Researcher: The target is a PIN domain-containing protein from Actinoplanes.

Target sequence: MIQVRPHILDASALVELFSGHPRLMRLLDDADAGDRFVIVPTLAIAEAQAVLNARQSHWDRILGVRSLLTIDLSPHVAVEIGRLAAPRLARHPVRPPLAGPLMTAQVLHEAQMLNGVIVTRVPEPYDGHDVAVQTI

Starting binder: MESEKEREFREQLEKNANYVMEQLEYGERGFAEKFVDWLERLPVETEEQKELREKLIRKIRELL

The two are predicted to dock like this:
């Protein structure tokens, strides 16, 4: 069945993708075939790169997958992301890796706007929100 | 049951396209262009789905 509901990769999923996680590799193969719609938010890339320190050529290969789309962070959306992240920043300034409040807020925003499925190794930041989460 | 899945497909595709058009208002032309490329390749099962796909492609292209 063709699925038009987007899968949205957060930073932890991107790190697992670089490690060759089988389900994520299949997701990319499906996206390349046009059978799946996959979105990678820009802040997820930034936070993943901070951990991976990968070469740009590796990123170019991953981001060149045909039906894998990135969403830039326009100034208007950046203000919304900051608003969404503020309660978490105020309550818990220390964060586990790959769960940064700005990155997770962008992922949440995109998932809410698109009715997307968040793909993550670290699901706790998304608890209490009406969003679909696929833990890997 | 199959009718439910066809409705979910339609509603989701429309939601995706509406968001793309909103992002285009913010200047996200690259995102919109890649979404149209994906729409052109999206397999569809019914004539109604084909018509929806073509309608959404046309709407987004008019804004590009």
């Amino acid at each position: 069945m063709i699925q038009v509901r987007p899968h949205i990769l957060d930073a932890s999923a991107l790190v697992e993708l670089f490690s060759g996680h089988p389900r994520l590799m299949r997701l990319l193969d499906d996206a390349d075939a046009g059978d799946r719609f996959v979105i990678v938010p820009t802040l997820a890339i930034a936070e993943a790169q901070a951990v991976l320190n990968a070469r740009q050529s590796h990123w170019d290969r991953i981001l060149g997958v045909r039906s894998l789309l990135t969403i830039d962070l326009s100034p208007h959306v950046a203000v919304e992301i900051g608003r969404l992240a503020a309660p978490r920043l105020a309550r818990h300034p220390v964060r586990p890796p790959l769960a940064g409040p700005l990155m997770t807020a962008q992922v949440l925003h995109e998932a809410q706007m698109l009715n997307g499925v968040i793909v993550t190794r670290v699901p706790e930041p998304y608890d209490g929100h009406d969003v679909a989460v696929q833990t890997i | 049951m199959e009718s439910e899945k066809e409705r979910e497909f339609r509603e989701q595709l429309e939601k995706n396209a509406n968001y793309v058009m909103e992002q285009l208002e913010y200047g996200e032309r690259g995102f919109a262009e890649k979404f149209v490329d994906w729409l052109e390749r999206l397999p569809v099962e019914t004539e109604e789905q084909k018509e929806l796909r073509e309608k959404l492609i046309r709407k987004i292209r008019e804004l590009l």

Modeller: Every structure and binding outcome here is computed, with no experimental measurement behind it.

Researcher: Say we engineer Y19I/R41E/P43M into the binder. Gain, loss, or no real change?

Modeller: A large predicted loss, with no reliable placement on the target. In the starting binder, Tyr19 hydrogen-bonds to target Glu110, Arg41 bonds to target Ser67, and Pro43 touches target Ile2. Isoleucine cannot make that Glu110 bond, but any of the mutations could be responsible.

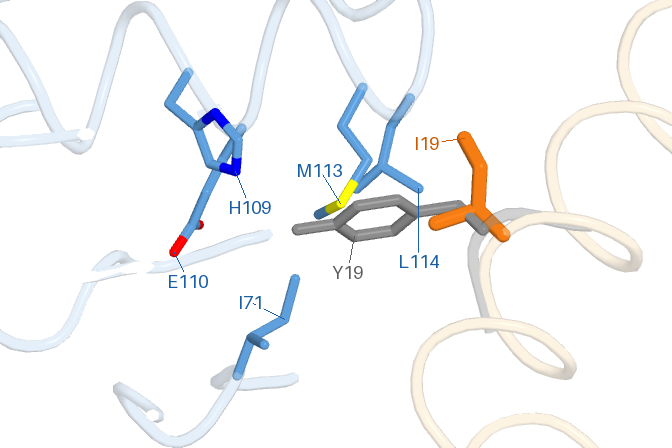
Y19I near target Glu110, Met113 and Leu114, with the old side chain gray, the new one orange and target residues blue. Only one of the repeated predictions is pictured each time, with dashes for its possible hydrogen bonds; the text goes by what most predictions agree on, which may be fewer bonds.

Researcher: Quick check on N16H/R41A: gain, loss, or wash?

Modeller: Loss, and a large one in the prediction. Binder His16 keeps asparagine's bond to the target's Val4 backbone and also reaches its Pro6. Ala41 gives up the bond to target Ser67. Either that or histidine's bulk may hurt.

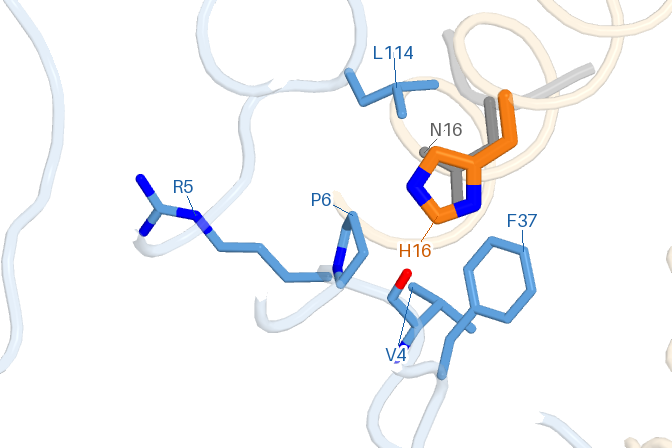
N16H beside target Val4, Pro6 and Phe37.

Researcher: Up, down, or flat: how does Q12L/R41K affect binding?

Modeller: Down, as modelled. Binder Gln12 bonds to target Asn115 and the Leu114 backbone, which leucine's side chain cannot do. Lys41 loses the bond to target Ser67 while keeping a positive charge near its Arg66. Both changes plausibly contribute.

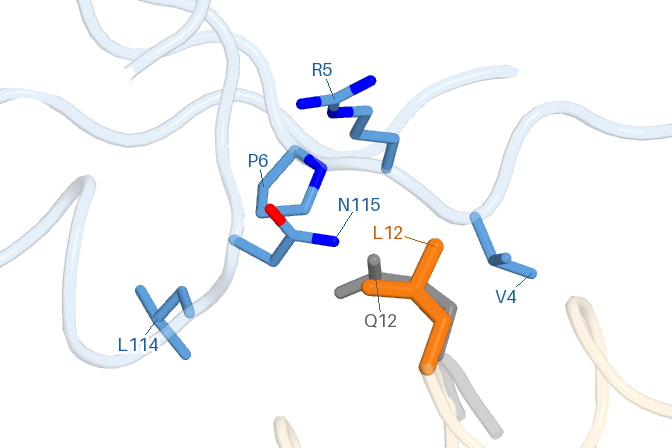
Q12L beside target Arg5, Leu114 and Asn115.

Researcher: Could F31M weaken the interaction?

Modeller: Unlikely; it is predicted to stay similar. Methionine covers target Leu69 and Ile71 as phenylalanine does, suggesting this hydrophobic patch doesn't require a ring. The baseline keeps Phe31.

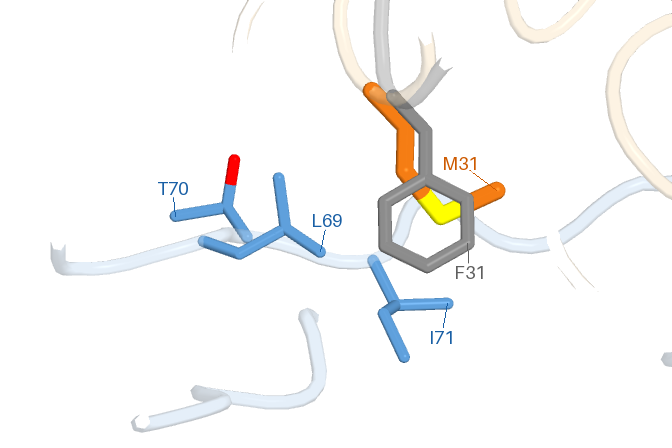
F31M against target Leu69 and Ile71.

Researcher: Suppose we introduce L13E/Y26M/F31Y. Gain, loss, or no real change?

Modeller: A large predicted loss, leaving no dependable complex. In the baseline, binder Leu13 touches target Val4, Tyr26 meets target His76, and Phe31 covers the Leu69 patch. A charge or hydroxyl may be costly in those greasy spots, though nothing separates the mutations.

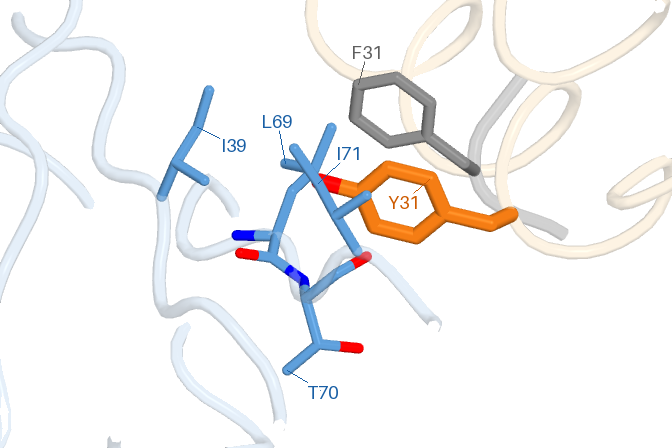
F31Y, overlaid on the baseline's pose, near target Leu69 and Ile71.

Researcher: And Q12T/Y19I/K34T: gain, loss, or wash?

Modeller: A heavy predicted loss, with the binder's position uncertain. Binder Gln12, Tyr19 and Lys34 all make hydrogen bonds, Lys34 to the target's Leu68 backbone. The shorter replacements probably cannot reproduce them.

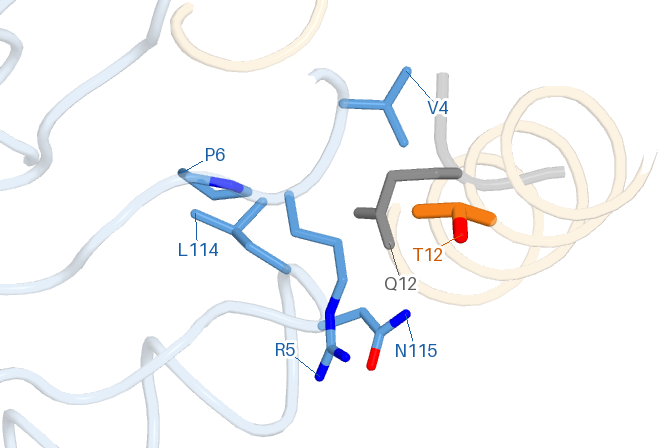
Q12T near target Val4, Leu114 and Asn115.

Researcher: Up, down, or flat for N16Y/Y26H/K34W?

Modeller: Far down in the prediction. Binder His26 gains a bond to target His76, but Trp34 loses the one to the target's Leu68 backbone. Tyr16 keeps its bond to target Val4 while leaving Phe37. The unchanged Tyr19 also parts from target Glu110, so the added bulk may disturb neighbouring contacts.

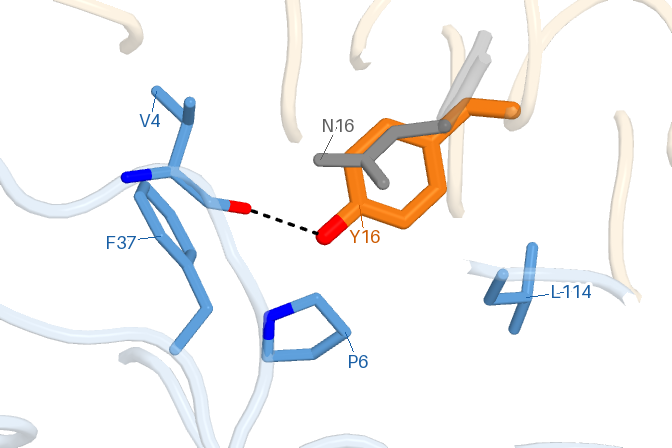
N16Y among target Val4, Pro6, Phe37 and Leu114.

Researcher: Could L13F weaken the interaction?

Modeller: Yes, it is predicted to. Leucine rests against target Val4, whereas phenylalanine only grazes it. The ring may fit this part of the binder's first helix poorly.

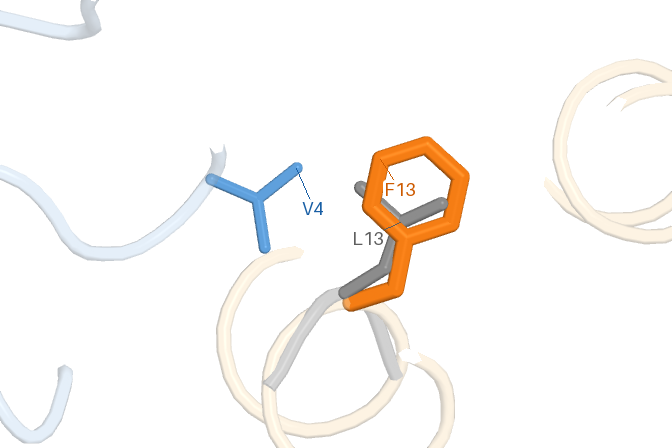
L13F beside target Val4.

Researcher: Say we put in E28Q. Gain, loss, or no real change?

Modeller: A predicted gain. Glu28, in the binder's connecting loop, holds a negative charge near target Asp72. Glutamine is similarly sized but neutral, and bonds to the Asp72 backbone. Relieving the repulsion probably helps, and this variant becomes the baseline.

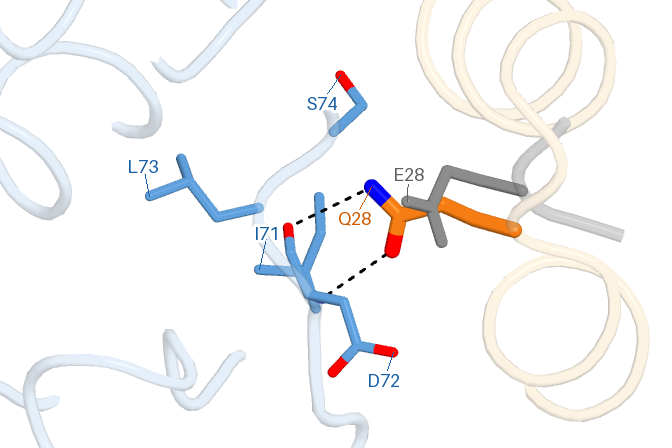
E28Q beside target Asp72 and Ser74.

Researcher: Quick check on L13F/K15M/F35L: gain, loss, or wash?

Modeller: A large modelled loss, and the binder shifts. Its Phe13 has no consistent target contact, Leu35 loses target Phe37, and Asn16 loses its bond to the target's Val4 backbone. Met15 keeps lysine's partners. L13F is already unfavorable alone, but the others may add to it.

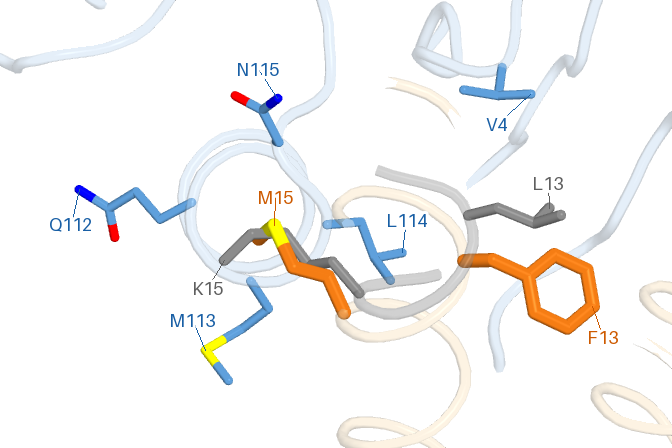
K15M and L13F with target Val4, Leu114 and Asn115.

Researcher: Does K15I/K34R send binding up, down, or flat?

Modeller: Up, by prediction, and both mutations enter the baseline. Binder Ile15 leaves target Asn115 but stays against Leu114, a natural hydrophobic partner. Arg34 keeps lysine's bond to the target's Leu68 backbone and trades Leu63 for Val65; arginine suits exposed carbonyls. Neither mutation gets sole credit. Binder Leu13 also loses target Val4 here, so that contact alone may not explain the L13F result.

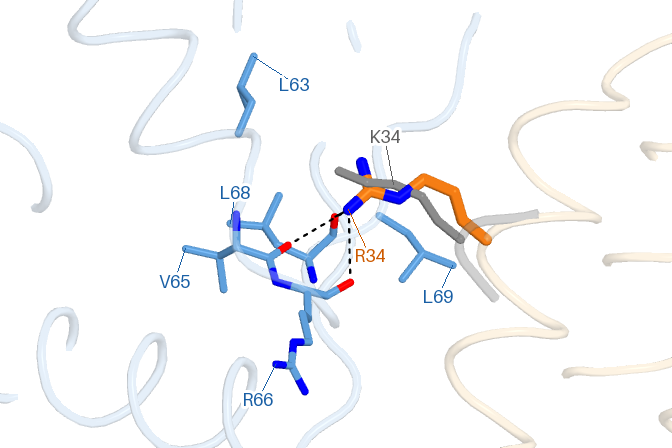
K34R near target Leu63, Val65 and Leu68.

Researcher: Could E8H/F35V/L42F weaken the interaction?

Modeller: Yes, the predicted weakening is large. Binder His8 loses glutamate's contact with target Ile2. Val35 retains target Phe37 but no longer reaches Leu69, while Phe42 swaps target Gln3 for Ile2 and keeps Val4. Reduced hydrophobic coverage at 35 is one possible cause.

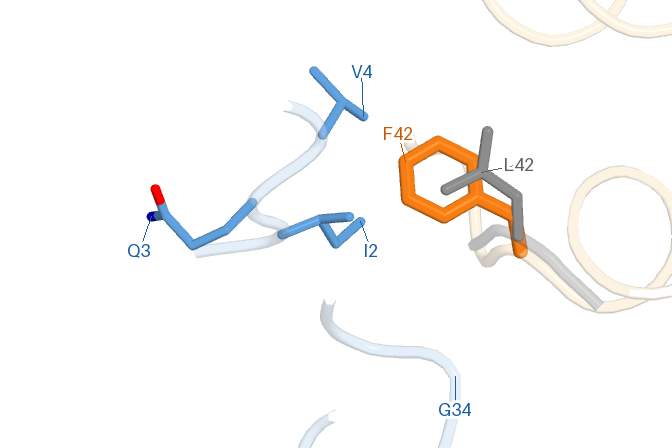
L42F near target Ile2, Gln3 and Val4.

Researcher: Say we make L42M. Gain, loss, or no real change?

Modeller: No real predicted change. Leucine sits against target Gln3 and Val4; methionine only brushes Ile2, Val4 and Gly34. New contacts from binder Trp38 and Pro43 may compensate. Leu42 stays.

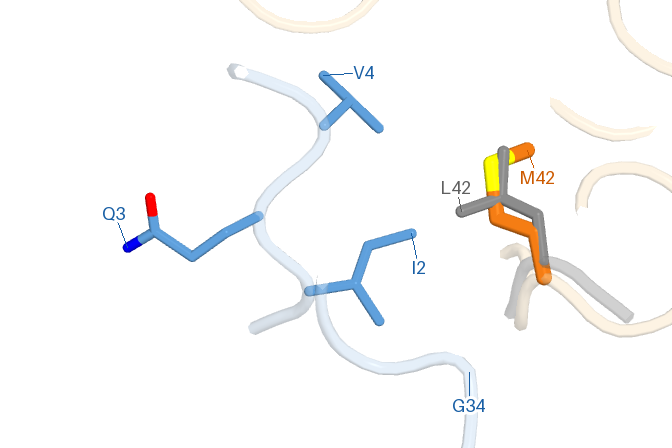
L42M near target Ile2, Val4 and Gly34.

Researcher: What about F9Y/Q28L/R41Y: gain, loss, or wash?

Modeller: A predicted gain, making this the baseline. Binder Tyr41 removes a positive charge beside target Arg66, lies against that residue and Gly34, and replaces the Ser67 bond with one to the Asp32 backbone. Leu28 gives up its hydrogen bond but stays neutral, touching target Asp72 and Ser74. Tyr9 still meets target Val4. Elsewhere, binder Gln23 bonds to target Ser74, and Arg34 to target Thr70. Neutrality at 41 may help when contacts are also supplied, which alanine hardly did, but no mutation is isolated.

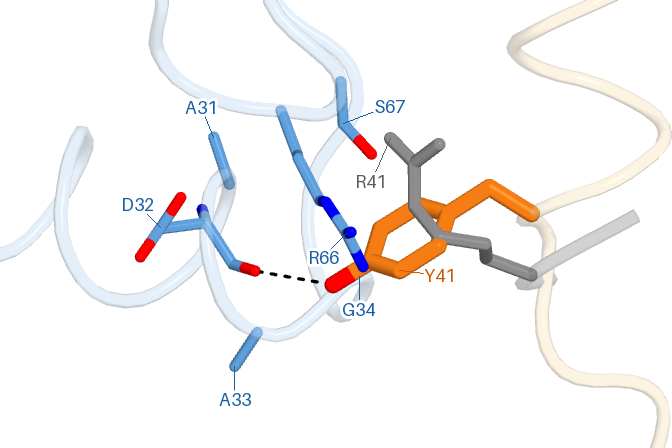
R41Y beside target Asp32, Gly34 and Arg66.

Researcher: Up, down, or flat with E8D/L42A?

Modeller: Down, as computed. Both side chains get shorter: binder Asp8 no longer holds target Ile2, and Ala42 leaves target Gln3 and Val4 for Gly34. Thinner coverage of the target's N-terminal stretch is a likely reason.

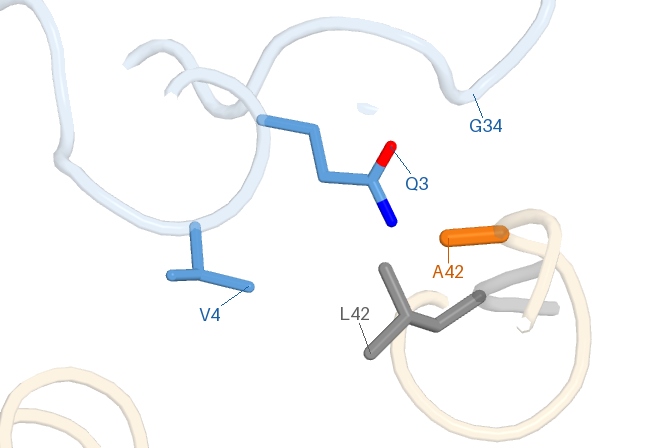
L42A near target Gln3, Val4 and Gly34.

Researcher: Could F35R weaken the interaction?

Modeller: Yes, severely in the prediction, which finds no convincing binding arrangement. Phe35, on the binder's second helix, spans target Phe37 and Leu69. Arginine would presumably bury a charge against that hydrophobic strand surface.

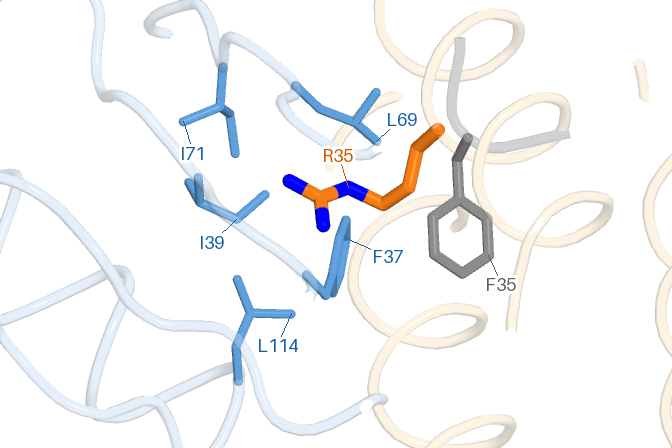
F35R, overlaid on the baseline's pose, near target Phe37 and Leu69.

Researcher: Suppose we engineer L13I/N16F/Y26T. Gain, loss, or no real change?

Modeller: A large predicted loss, without a trustworthy placement. Phenylalanine cannot make binder Asn16's side-chain bond to the target's Val4 backbone. Histidine and tyrosine keep that bond and still appear in poor variants, so size may matter too. Changing Leu13, beside target Val4, and Tyr26, beside target His76, could also contribute.

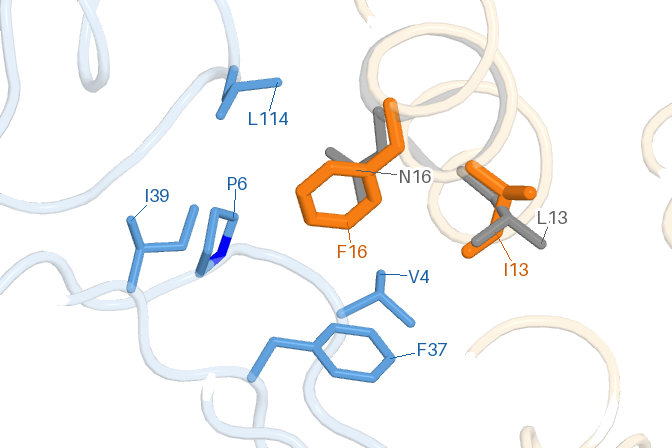
N16F and L13I near target Val4, Pro6 and Phe37.

Researcher: Quick check on Y19F: gain, loss, or wash?

Modeller: A large predicted loss. The ring still meets target Met113 and Leu114 and now touches Ile71, but without the hydroxyl its bond to Glu110 disappears. Binder Gln23 also loses its bond to target Ser74. Since only the hydroxyl is removed, it appears to be an important anchor.

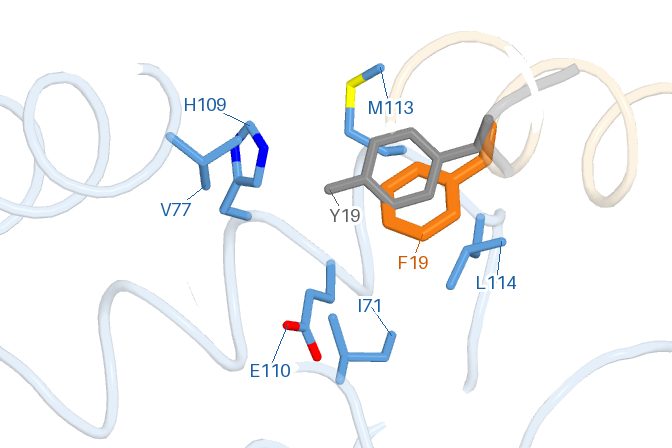
Y19F among target Ile71, Glu110, Met113 and Leu114.

Researcher: Which design comes out best overall?

Modeller: The one carrying F9Y/K15I/E28L/K34R/R41Y relative to the start. It is predicted to bind far better, with a confidently modelled interface.

Final binder: MESEKEREYREQLEINANYVMEQLEYGLRGFAERFVDWLEYLPVETEEQKELREKLIRKIRELL

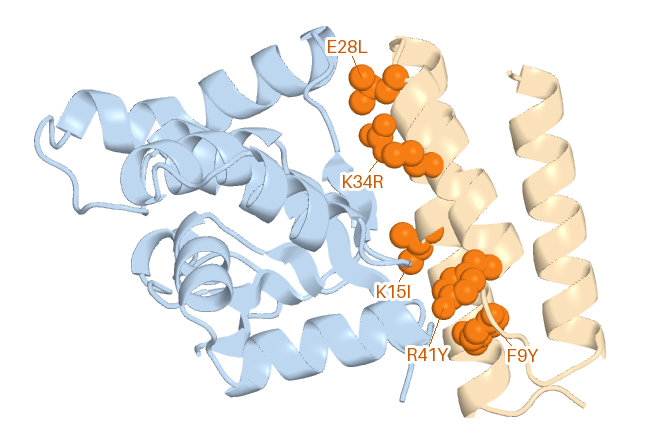
The whole final complex, with the target pale blue, the binder pale orange and side chains that differ from the start as orange spheres.

Researcher: What does this target want from a binder?

Modeller: The predictions favor a hydrophobic core with well-placed hydrogen bonds. The clearest single-mutation evidence supports binder Tyr19 bonding to target Glu110, Phe35 rather than a charge over target Phe37 and Leu69, leucine over phenylalanine at 13, and a neutral residue at 28 beside target Asp72. Positions 31 and 42 accept methionine in place of their existing hydrophobic residues.

Combined mutations give weaker support for keeping binder Gln12 and a compact Asn16, which bond to the target's backbone, and for choosing Ile15 against target Leu114, Arg34 toward backbone carbonyls, and Tyr41 beside target Arg66.

The predictions argue against removing the Tyr19 hydroxyl, burying charge at 35, or placing an acid beside target Asp72. More tentatively, they disfavor rings at 16 and shorter side chains at 8, 35 and 42.